# Designing a nanobody against an Actinomycetes TetR family transcriptional regulator

Target sequence: MSSSPPPPPATSRPHTGRRRNPAVRDAVLRSAAELLAGPDGMAVSIDAIARMAGVSKHTIYRWWPSKGAVLLEAVVEHAQQEVAIPDTGALVTDLATFLADTFRAVERAGALLRRLIAEALRDTASAQEMREFIVARRGGLRSLLVRGQERGELPAEQELELTMDQIYGLMWYRLLIADSPLTADDAARLARSVAGRPHS

Starting nanobody, numbered sequentially along its chain: QVQLQESGGGLVQAGGSLRLSCAASGSDLSNNLIGWYRQAPGKQRELVAVIMGSFTIYADSVKGRFTISRDNAKNTVYLQMDSLRPEDTAVYYCNAIPLYSSGEQYWGQGTQVTVSS

The predicted pose of the binder on its target:
Amino acid sequence: MSSSPPPPPATSRPHTGRRRNPAVRDAVLRSAAELLAGPDGMAVSIDAIARMAGVSKHTIYRWWPSKGAVLLEAVVEHAQQEVAIPDTGALVTDLATFLADTFRAVERAGALLRRLIAEALRDTASAQEMREFIVARRGGLRSLLVRGQERGELPAEQELELTMDQIYGLMWYRLLIADSPLTADDAARLARSVAGRPHS
Amino acid sequence: QVQLQESGGGLVQAGGSLRLSCAASGSDLSNNLIGWYRQAPGKQRELVAVIMGSFTIYADSVKGRFTISRDNAKNTVYLQMDSLRPEDTAVYYCNAIPLYSSGEQYWGQGTQVTVSS
Repeated sequence: MSSSPPPPPATSRPHTGRRRNPAVRDAVLRSAAELLAGPDGMAVSIDAIARMAGVSKHTIYRWWPSKGAVLLEAVVEHAQQEVAIPDTGALVTDLATFLADTFRAVERAGALLRRLIAEALRDTASAQEMREFIVARRGGLRSLLVRGQERGELPAEQELELTMDQIYGLMWYRLLIADSPLTADDAARLARSVAGRPHS
Repeated sequence: QVQLQESGGGLVQAGGSLRLSCAASGSDLSNNLIGWYRQAPGKQRELVAVIMGSFTIYADSVKGRFTISRDNAKNTVYLQMDSLRPEDTAVYYCNAIPLYSSGEQYWGQGTQVTVSS
């Protein structure tokens, strides 16, 4: 007899805040950020986060695969609150501002962010959560680049995914491998390289 | 609130020079990206020059002729414009974007530069 169509590819369930109860998500991440800033730092327990957020430990583990995932999301979301996504009409200006803010936020989180990423990479579920969360946060940069294409400041056919990988690749390489500074001057140079490249 | 006041515009013959100033009040410009933009009649506003920290960026059309600089003691940014051409005629605007915060950008009211042949 006729066979049914092949099953759809397996889909991974995202662990982003878009699929969680927003009030619970916000309470957990705020509590995690506050406790991280306190005297215990990364030694903060899931129990302490749960108590401050007014939720059960079970509720936290339903939405995050580990303590590391909760702390990573809290750190990244807090850092993004300091990052402007301006629209001056000039890509090089908007990108320089965005990158300077991003680099400073990453430098401030420094060793903590490095440790949280290393912990996330230790198992498949945590690594997948980290990737999905990080990729979901590219929207600001993408919007700057798209506007630059619309204004003719970048070629209309330029591969933006590769461009974003080059930008974030430099950041992650310096943070995770080279352990070298991410300065405001680096942000300006990178913005110029991407958007303000001089004629030949 | 930051307020930006441009000055130094005017009428000049081609080949001449002008220095534009952008003075800030209400906040310190040292942690801002500062840019000069210009708009000619019937055209879109375009970037002229940017200063961020010690780093500067220039539009190709003005590179080698214009110099942006900053005097933090006076809370003022300058645009030195040399070898002016009639196509440099425009209203010149100062823009400041606070770094390290999600604060709003600020625009000055503009200063007219007219270059006659």

All structures and binding outcomes here are computed predictions, untested by experiment.

## 1. I57F and S102G

What do I57F in CDR2 and S102G in CDR3 do to the starting nanobody? They are predicted to strengthen binding. F57 meets the target's V92 and R192, as isoleucine did, but offers a broader nonpolar face. Serine 102 only grazed target Q81, whereas glycine forms a backbone-to-backbone hydrogen bond with target E82. Either mutation could be responsible, and both enter the current lead.

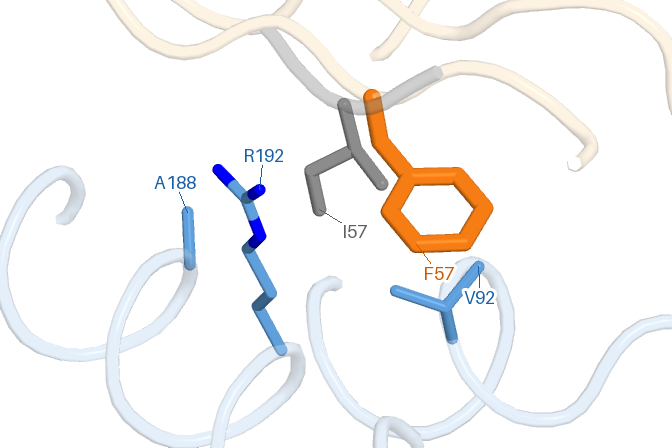
I57F beside target V92, A188 and R192, with the old side chain gray, the new one orange and target residues blue. Dashes in these pictures mark polar contacts in a single prediction; the text follows the consensus of the predictions, so the two can differ.

## 2. L99K and Y100L

How does CDR3 take L99K and Y100L? Predicted binding weakens sharply, and no reliable pose emerges. L99 lay against target T97 and A100, a patch that probably suits a charge poorly. Y100 contacted target A100, D101 and R104, with a backbone hydrogen bond to D101, and leucine may fit there less well.

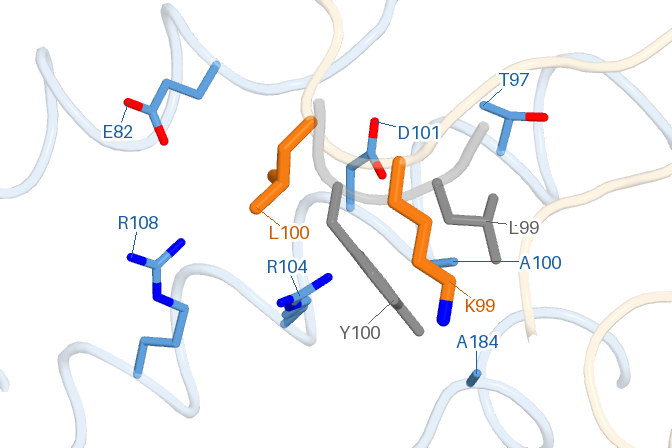
Y100L and L99K near target T97, A100, D101 and R104.

## 3. T56Y and G103P

What about T56Y in CDR2 with G103P in CDR3? The pair is predicted to weaken binding greatly, leaving the pose uncertain. T56 only brushed target R192, and G103 target A84, so lost contacts explain little. Proline may forbid a backbone shape that glycine allows.

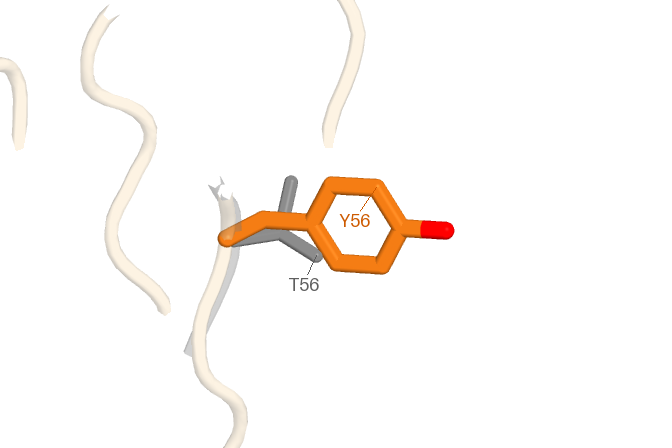
T56Y, with no target residue close enough to be drawn.

## 4. L33A, F55M, T56I and G103N

Suppose CDR1 takes L33A, alongside F55M, T56I and G103N? Modelled binding is much weaker. L33 rested on target T93 and A96, while the shorter alanine scarcely reaches the surface, and binder G102 loses its bond to target E82. These losses may outweigh the rest: M55 retains target A188 and R192, I56 adds a backbone hydrogen bond to R192, and N103 meets target A84.

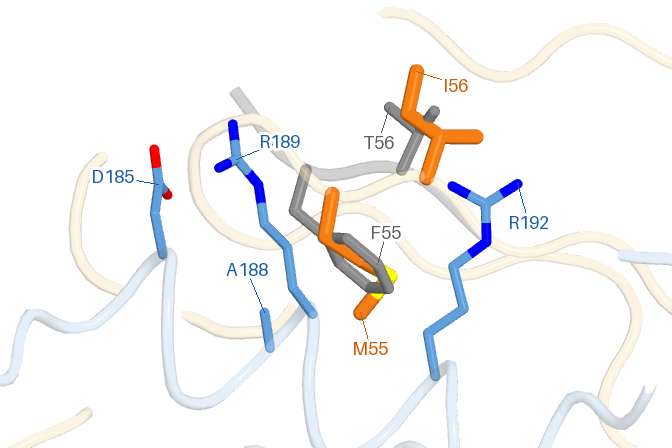
F55M and T56I beside target D185, A188, R189 and R192.

## 5. M52W and Y100H

What follows from M52W in CDR2 and Y100H? A large weakening of binding is predicted. W52 keeps methionine's contacts with target A100, A184 and A188 and adds A96. H100 gains hydrogen bonds to target D101 and R104 but leaves A100, and binder G102 again releases target E82. New hydrogen bonds need not pay off, since polar groups must shed water to form them.

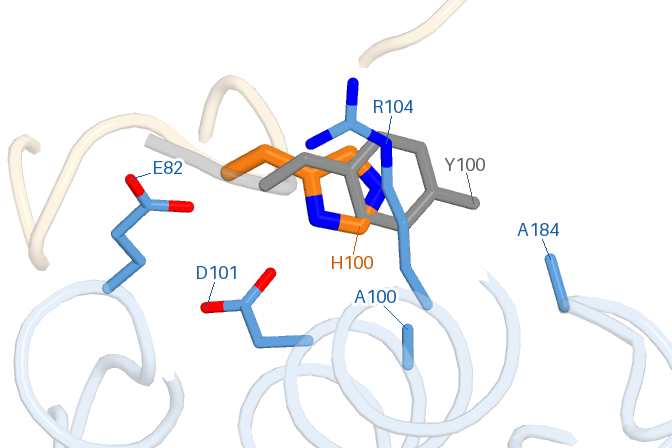
Y100H among target E82, A100, D101, R104 and A184.

## 6. L33S, T56L, F57N and S101R

Where do L33S, T56L, F57N and S101R take us? Binding is predicted to weaken severely, with no dependable pose. Small polar residues replace L33, which covered target T93 and A96, and F57, which covered V92 and R192. Lost nonpolar packing is a plausible cause, though the mutations at the peripheral binder positions 56 and 101 may contribute.

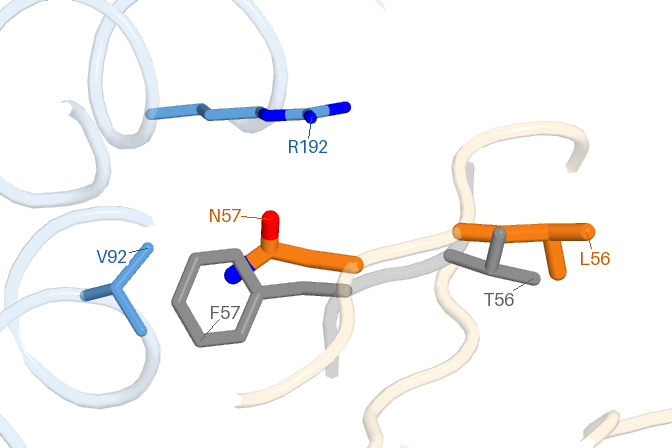
F57N and T56L near target V92 and R192.

## 7. M52Y, P98E, L99I and E104K

And M52Y with P98E, L99I and E104K? This variant is predicted to strengthen binding. Y52 keeps only target A184 of methionine's partners, I99 preserves leucine's hold on target T97 and A100, E98 skims T97, and K104 makes no lasting contact. Elsewhere, framework Y37 meets target A90 and binder T56 gains a backbone hydrogen bond to target R192, hinting at a subtle reseating. The whole set joins the current lead.

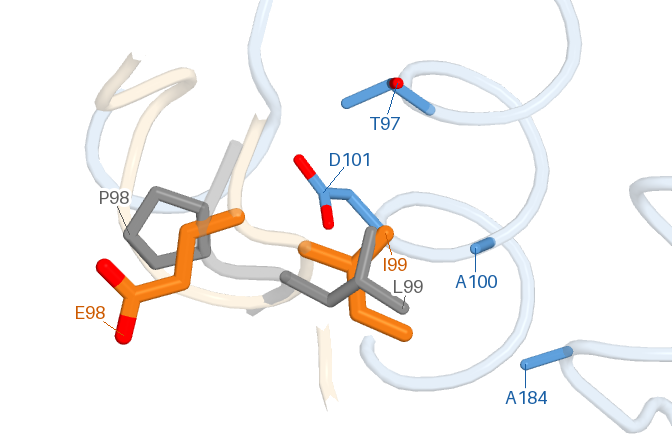
L99I and P98E beside target T97, A100, D101 and A184.

## 8. Y52F and G103D

What happens with Y52F and G103D? Predicted binding becomes far weaker, and the nanobody cannot be placed reliably. Y52, which lay against target A184, loses just its hydroxyl. G103 hardly touched target A84, so the contacts offer little explanation, but aspartate brings charge and reduced backbone freedom.

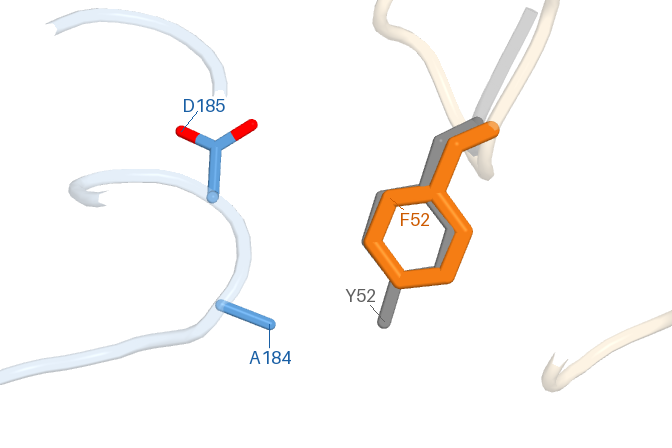
Y52F near target A184 and D185.

## 9. L33F and Y100P

How do L33F and Y100P fare? Predicted binding is essentially unchanged, so the current lead stays. F33 trades target T93 for A96, T97 and A188. P100 retains only target R104 and, lacking an amide hydrogen, drops the backbone bond to target D101, which binder S101 now hydrogen-bonds instead. Gains and losses may cancel.

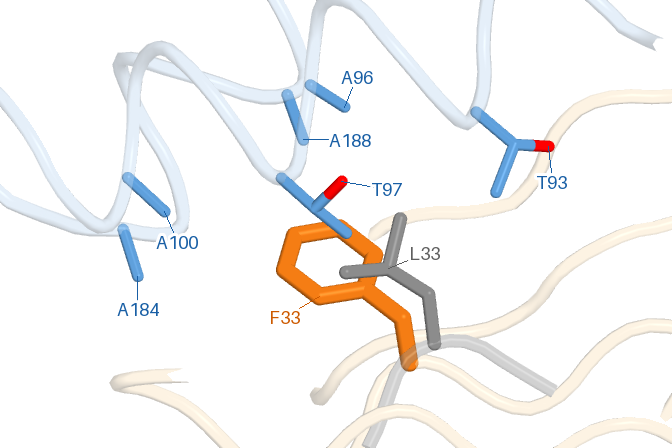
L33F among target T93, A96, T97 and A188.

## 10. L33N, S54G, F57W and G103A

What comes of L33N, S54G, F57W and G103A? They are predicted to weaken binding drastically, and no trustworthy pose results. Asparagine puts a polar group where L33 met target T93, and tryptophan may be too large for F57's place against target V92, R192 and G196. S54 and G103 had little contact to lose, though both mutations alter backbone freedom.

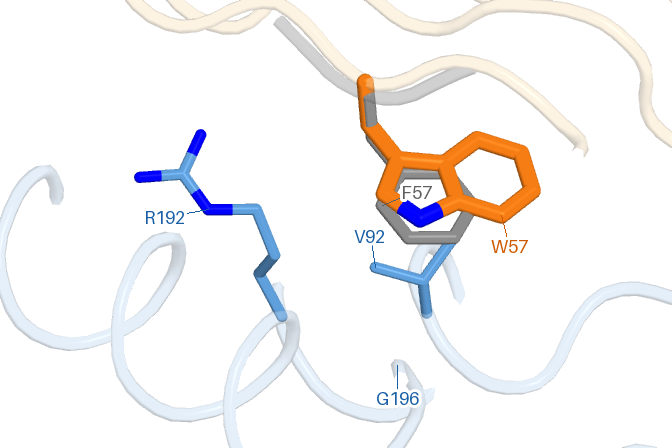
F57W near target V92, R192 and G196, with the variant laid onto the earlier design's pose.

## 11. V50S, Y52F, I97L and Y100H

What if we combine V50S, Y52F, I97L and Y100H? Binding is expected to weaken greatly, with the pose unresolved. Serine replaces a valine at the fringe of target V92 and T93, and leucine reshapes a side chain that sat against target P86 and T97. Y52F and Y100H have each accompanied a steep predicted decline before, but neither is isolated.

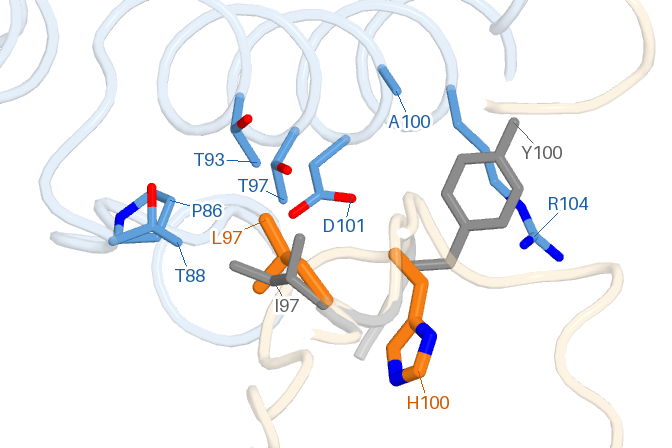
Y100H and I97L near target P86, T97, D101 and R104, with the variant laid onto the earlier design's pose.

## 12. I97V and S101G

What do I97V and S101G do in CDR3? The prediction is stronger binding. Binder residue 97 moves from target P86 and T97 to T88 and T93, while G101 just grazes target D101. Binder L33 shifts from target T93 to A96, I99 also reaches A96, and F57 gains target A195, although Y37 loses its hydrogen bonds to target T88 and T93. Smaller residues may let the nonpolar surfaces settle together. Both mutations pass into the current lead.

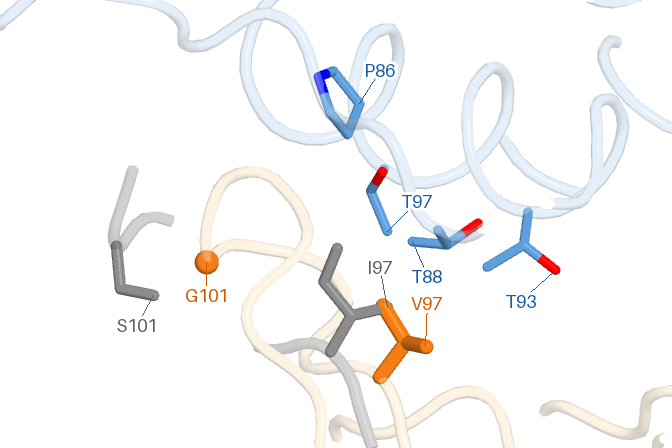
I97V and S101G near target P86, T88, T93 and T97.

## 13. F55Q, F57I, G103Q and Q105A

What results from F55Q, F57I, G103Q and Q105A? Modelled binding weakens greatly, and the nanobody docks differently. The phenylalanines had covered target V92, A188, R189, R192 and A195. Now Q55 meets target E132 and F133, I57 meets A136 and R137, Q103 meets E161, and A105 gives up glutamine's contact with T88. Removing both rings may have cost the original site its anchor.

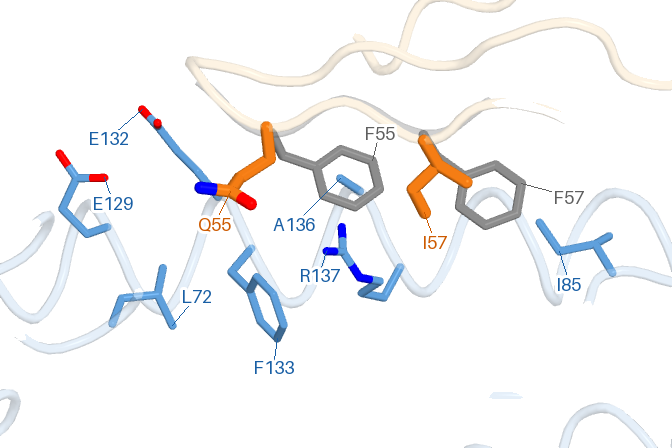
F55Q and F57I near target E132, F133, A136 and R137, with the old binder laid onto the new pose.

## 14. E98R and G103L

How about E98R with G103L? These are predicted to weaken binding substantially. R98 loses glutamate's faint touch on target T97. L103 settles against target A84 and P86, but binder I99 leaves target A96, and the backbone hydrogen bonds from binder Y100 to target R104 and binder G102 to target D101 disappear. A side chain at 103 may displace the loop.

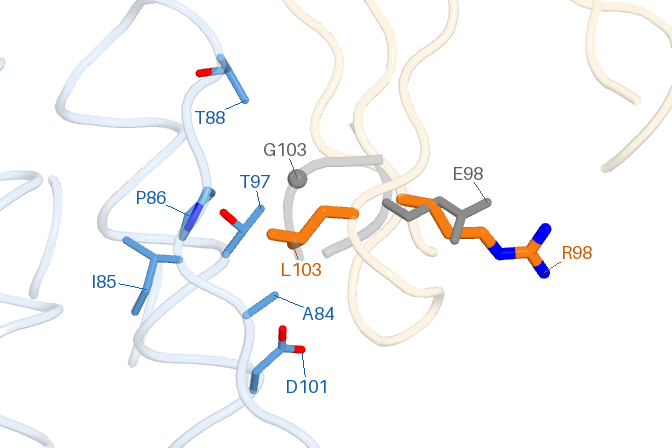
G103L and E98R near target A84, P86, T97 and D101.

## 15. Y52G and F55I

What is the effect of Y52G and F55I? Predicted binding holds about level, and the current lead remains. G52 gives up target A184, while I55 keeps the ring's partners, target A188, R189 and R192. Binder S54 gains hydrogen bonds to target D185, perhaps offsetting losses such as binder T56's bond to R192. Neither ring appears indispensable.

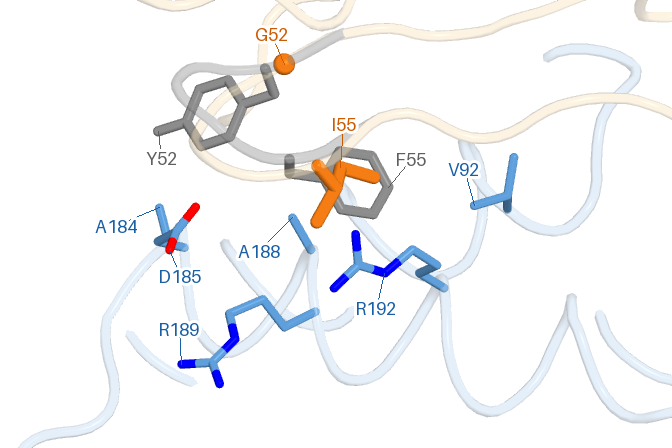
F55I and Y52G beside target A184, D185, A188, R189 and R192.

## 16. Y52R and I99V

What happens with Y52R and I99V? Weaker binding is predicted. R52 keeps target A184 and adds a salt bridge to D185, and binder Y37 regains its hydrogen bonds. But V99 makes only glancing contacts where isoleucine covered target A96, T97 and A100, and binder G102 loses its bond to target D101. The polar gains probably cannot replace that packing.

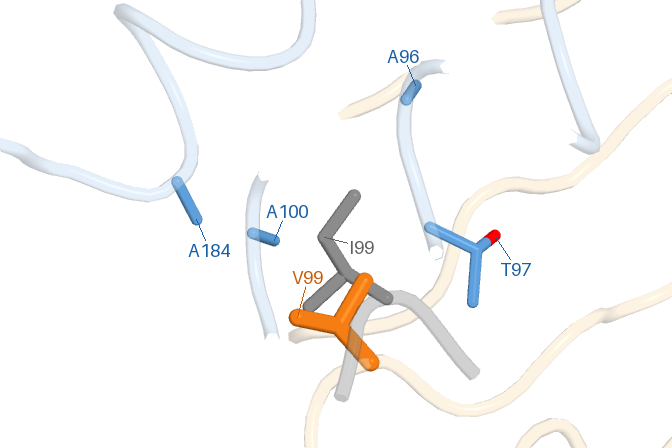
I99V beside target A96, T97, A100 and A184.

## 17. Y52A, S54R, I99A and G103A

And Y52A, S54R, I99A and G103A? The variant is predicted to weaken binding heavily and has no credible pose. Alanines strip the side chains that met target A184 and the A96, T97 and A100 patch. Arginine replaces a serine at the edge of target D185 and R189, where it could meet attraction or repulsion. Since position 52 tolerated glycine, I99A and G103A seem likelier causes.

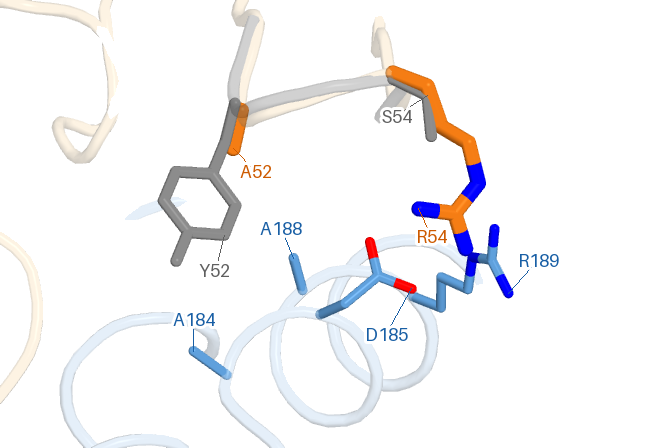
S54R and Y52A near target A184, D185, A188 and R189, with the variant laid onto the earlier design's pose.

## What this target wants

The best design is variant 12, carrying M52Y, I57F, I97V, P98E, L99I, S101G, S102G and E104K. Its interface is modelled with confidence, and its predicted binding is far stronger than the starting nanobody's.

Final sequence: QVQLQESGGGLVQAGGSLRLSCAASGSDLSNNLIGWYRQAPGKQRELVAVIYGSFTFYADSVKGRFTISRDNAKNTVYLQMDSLRPEDTAVYYCNAVEIYGGGKQYWGQGTQVTVSS

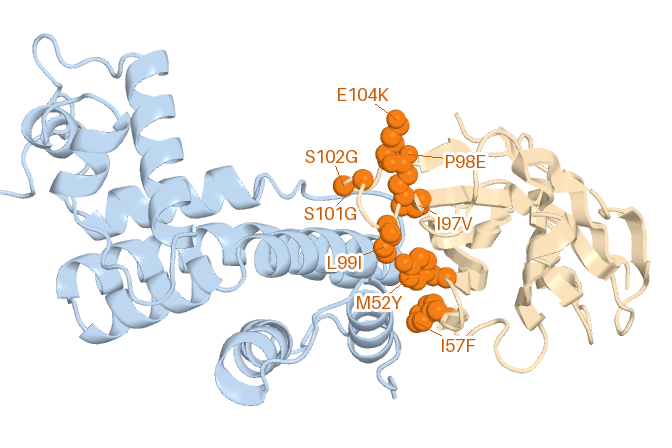
The final complex, with the target pale blue, the binder pale orange and side chains that differ from the start as orange spheres.

Mutations always came in groups, so single-position preferences are inferences. The predictions favor nonpolar cover of two helical patches. Binder L33 and I99 lie over the target's A96, T97 and A100, with leucine or phenylalanine suiting position 33 and isoleucine or leucine suiting 99. Binder F55 and F57 span the target's V92, A188, R189, R192 and A195, with phenylalanine preferred at 57 and isoleucine tolerated at 55. Binder V97, Y37 and L47 cover the target's T88, A90 and T93, while position 52 follows no simple size rule.

In CDR3, the predictions favor tyrosine at 100 against target A100 and R104, though proline was tolerated alongside L33F. Glycines follow at 101 to 103, in a loop whose backbone hydrogen-bonds to target D101 and R104. The predictions argue against small or polar residues at binder positions 33 and 99, against trading packing for polar contacts, and above all against replacing G103, since every variant that did so had far weaker predicted binding.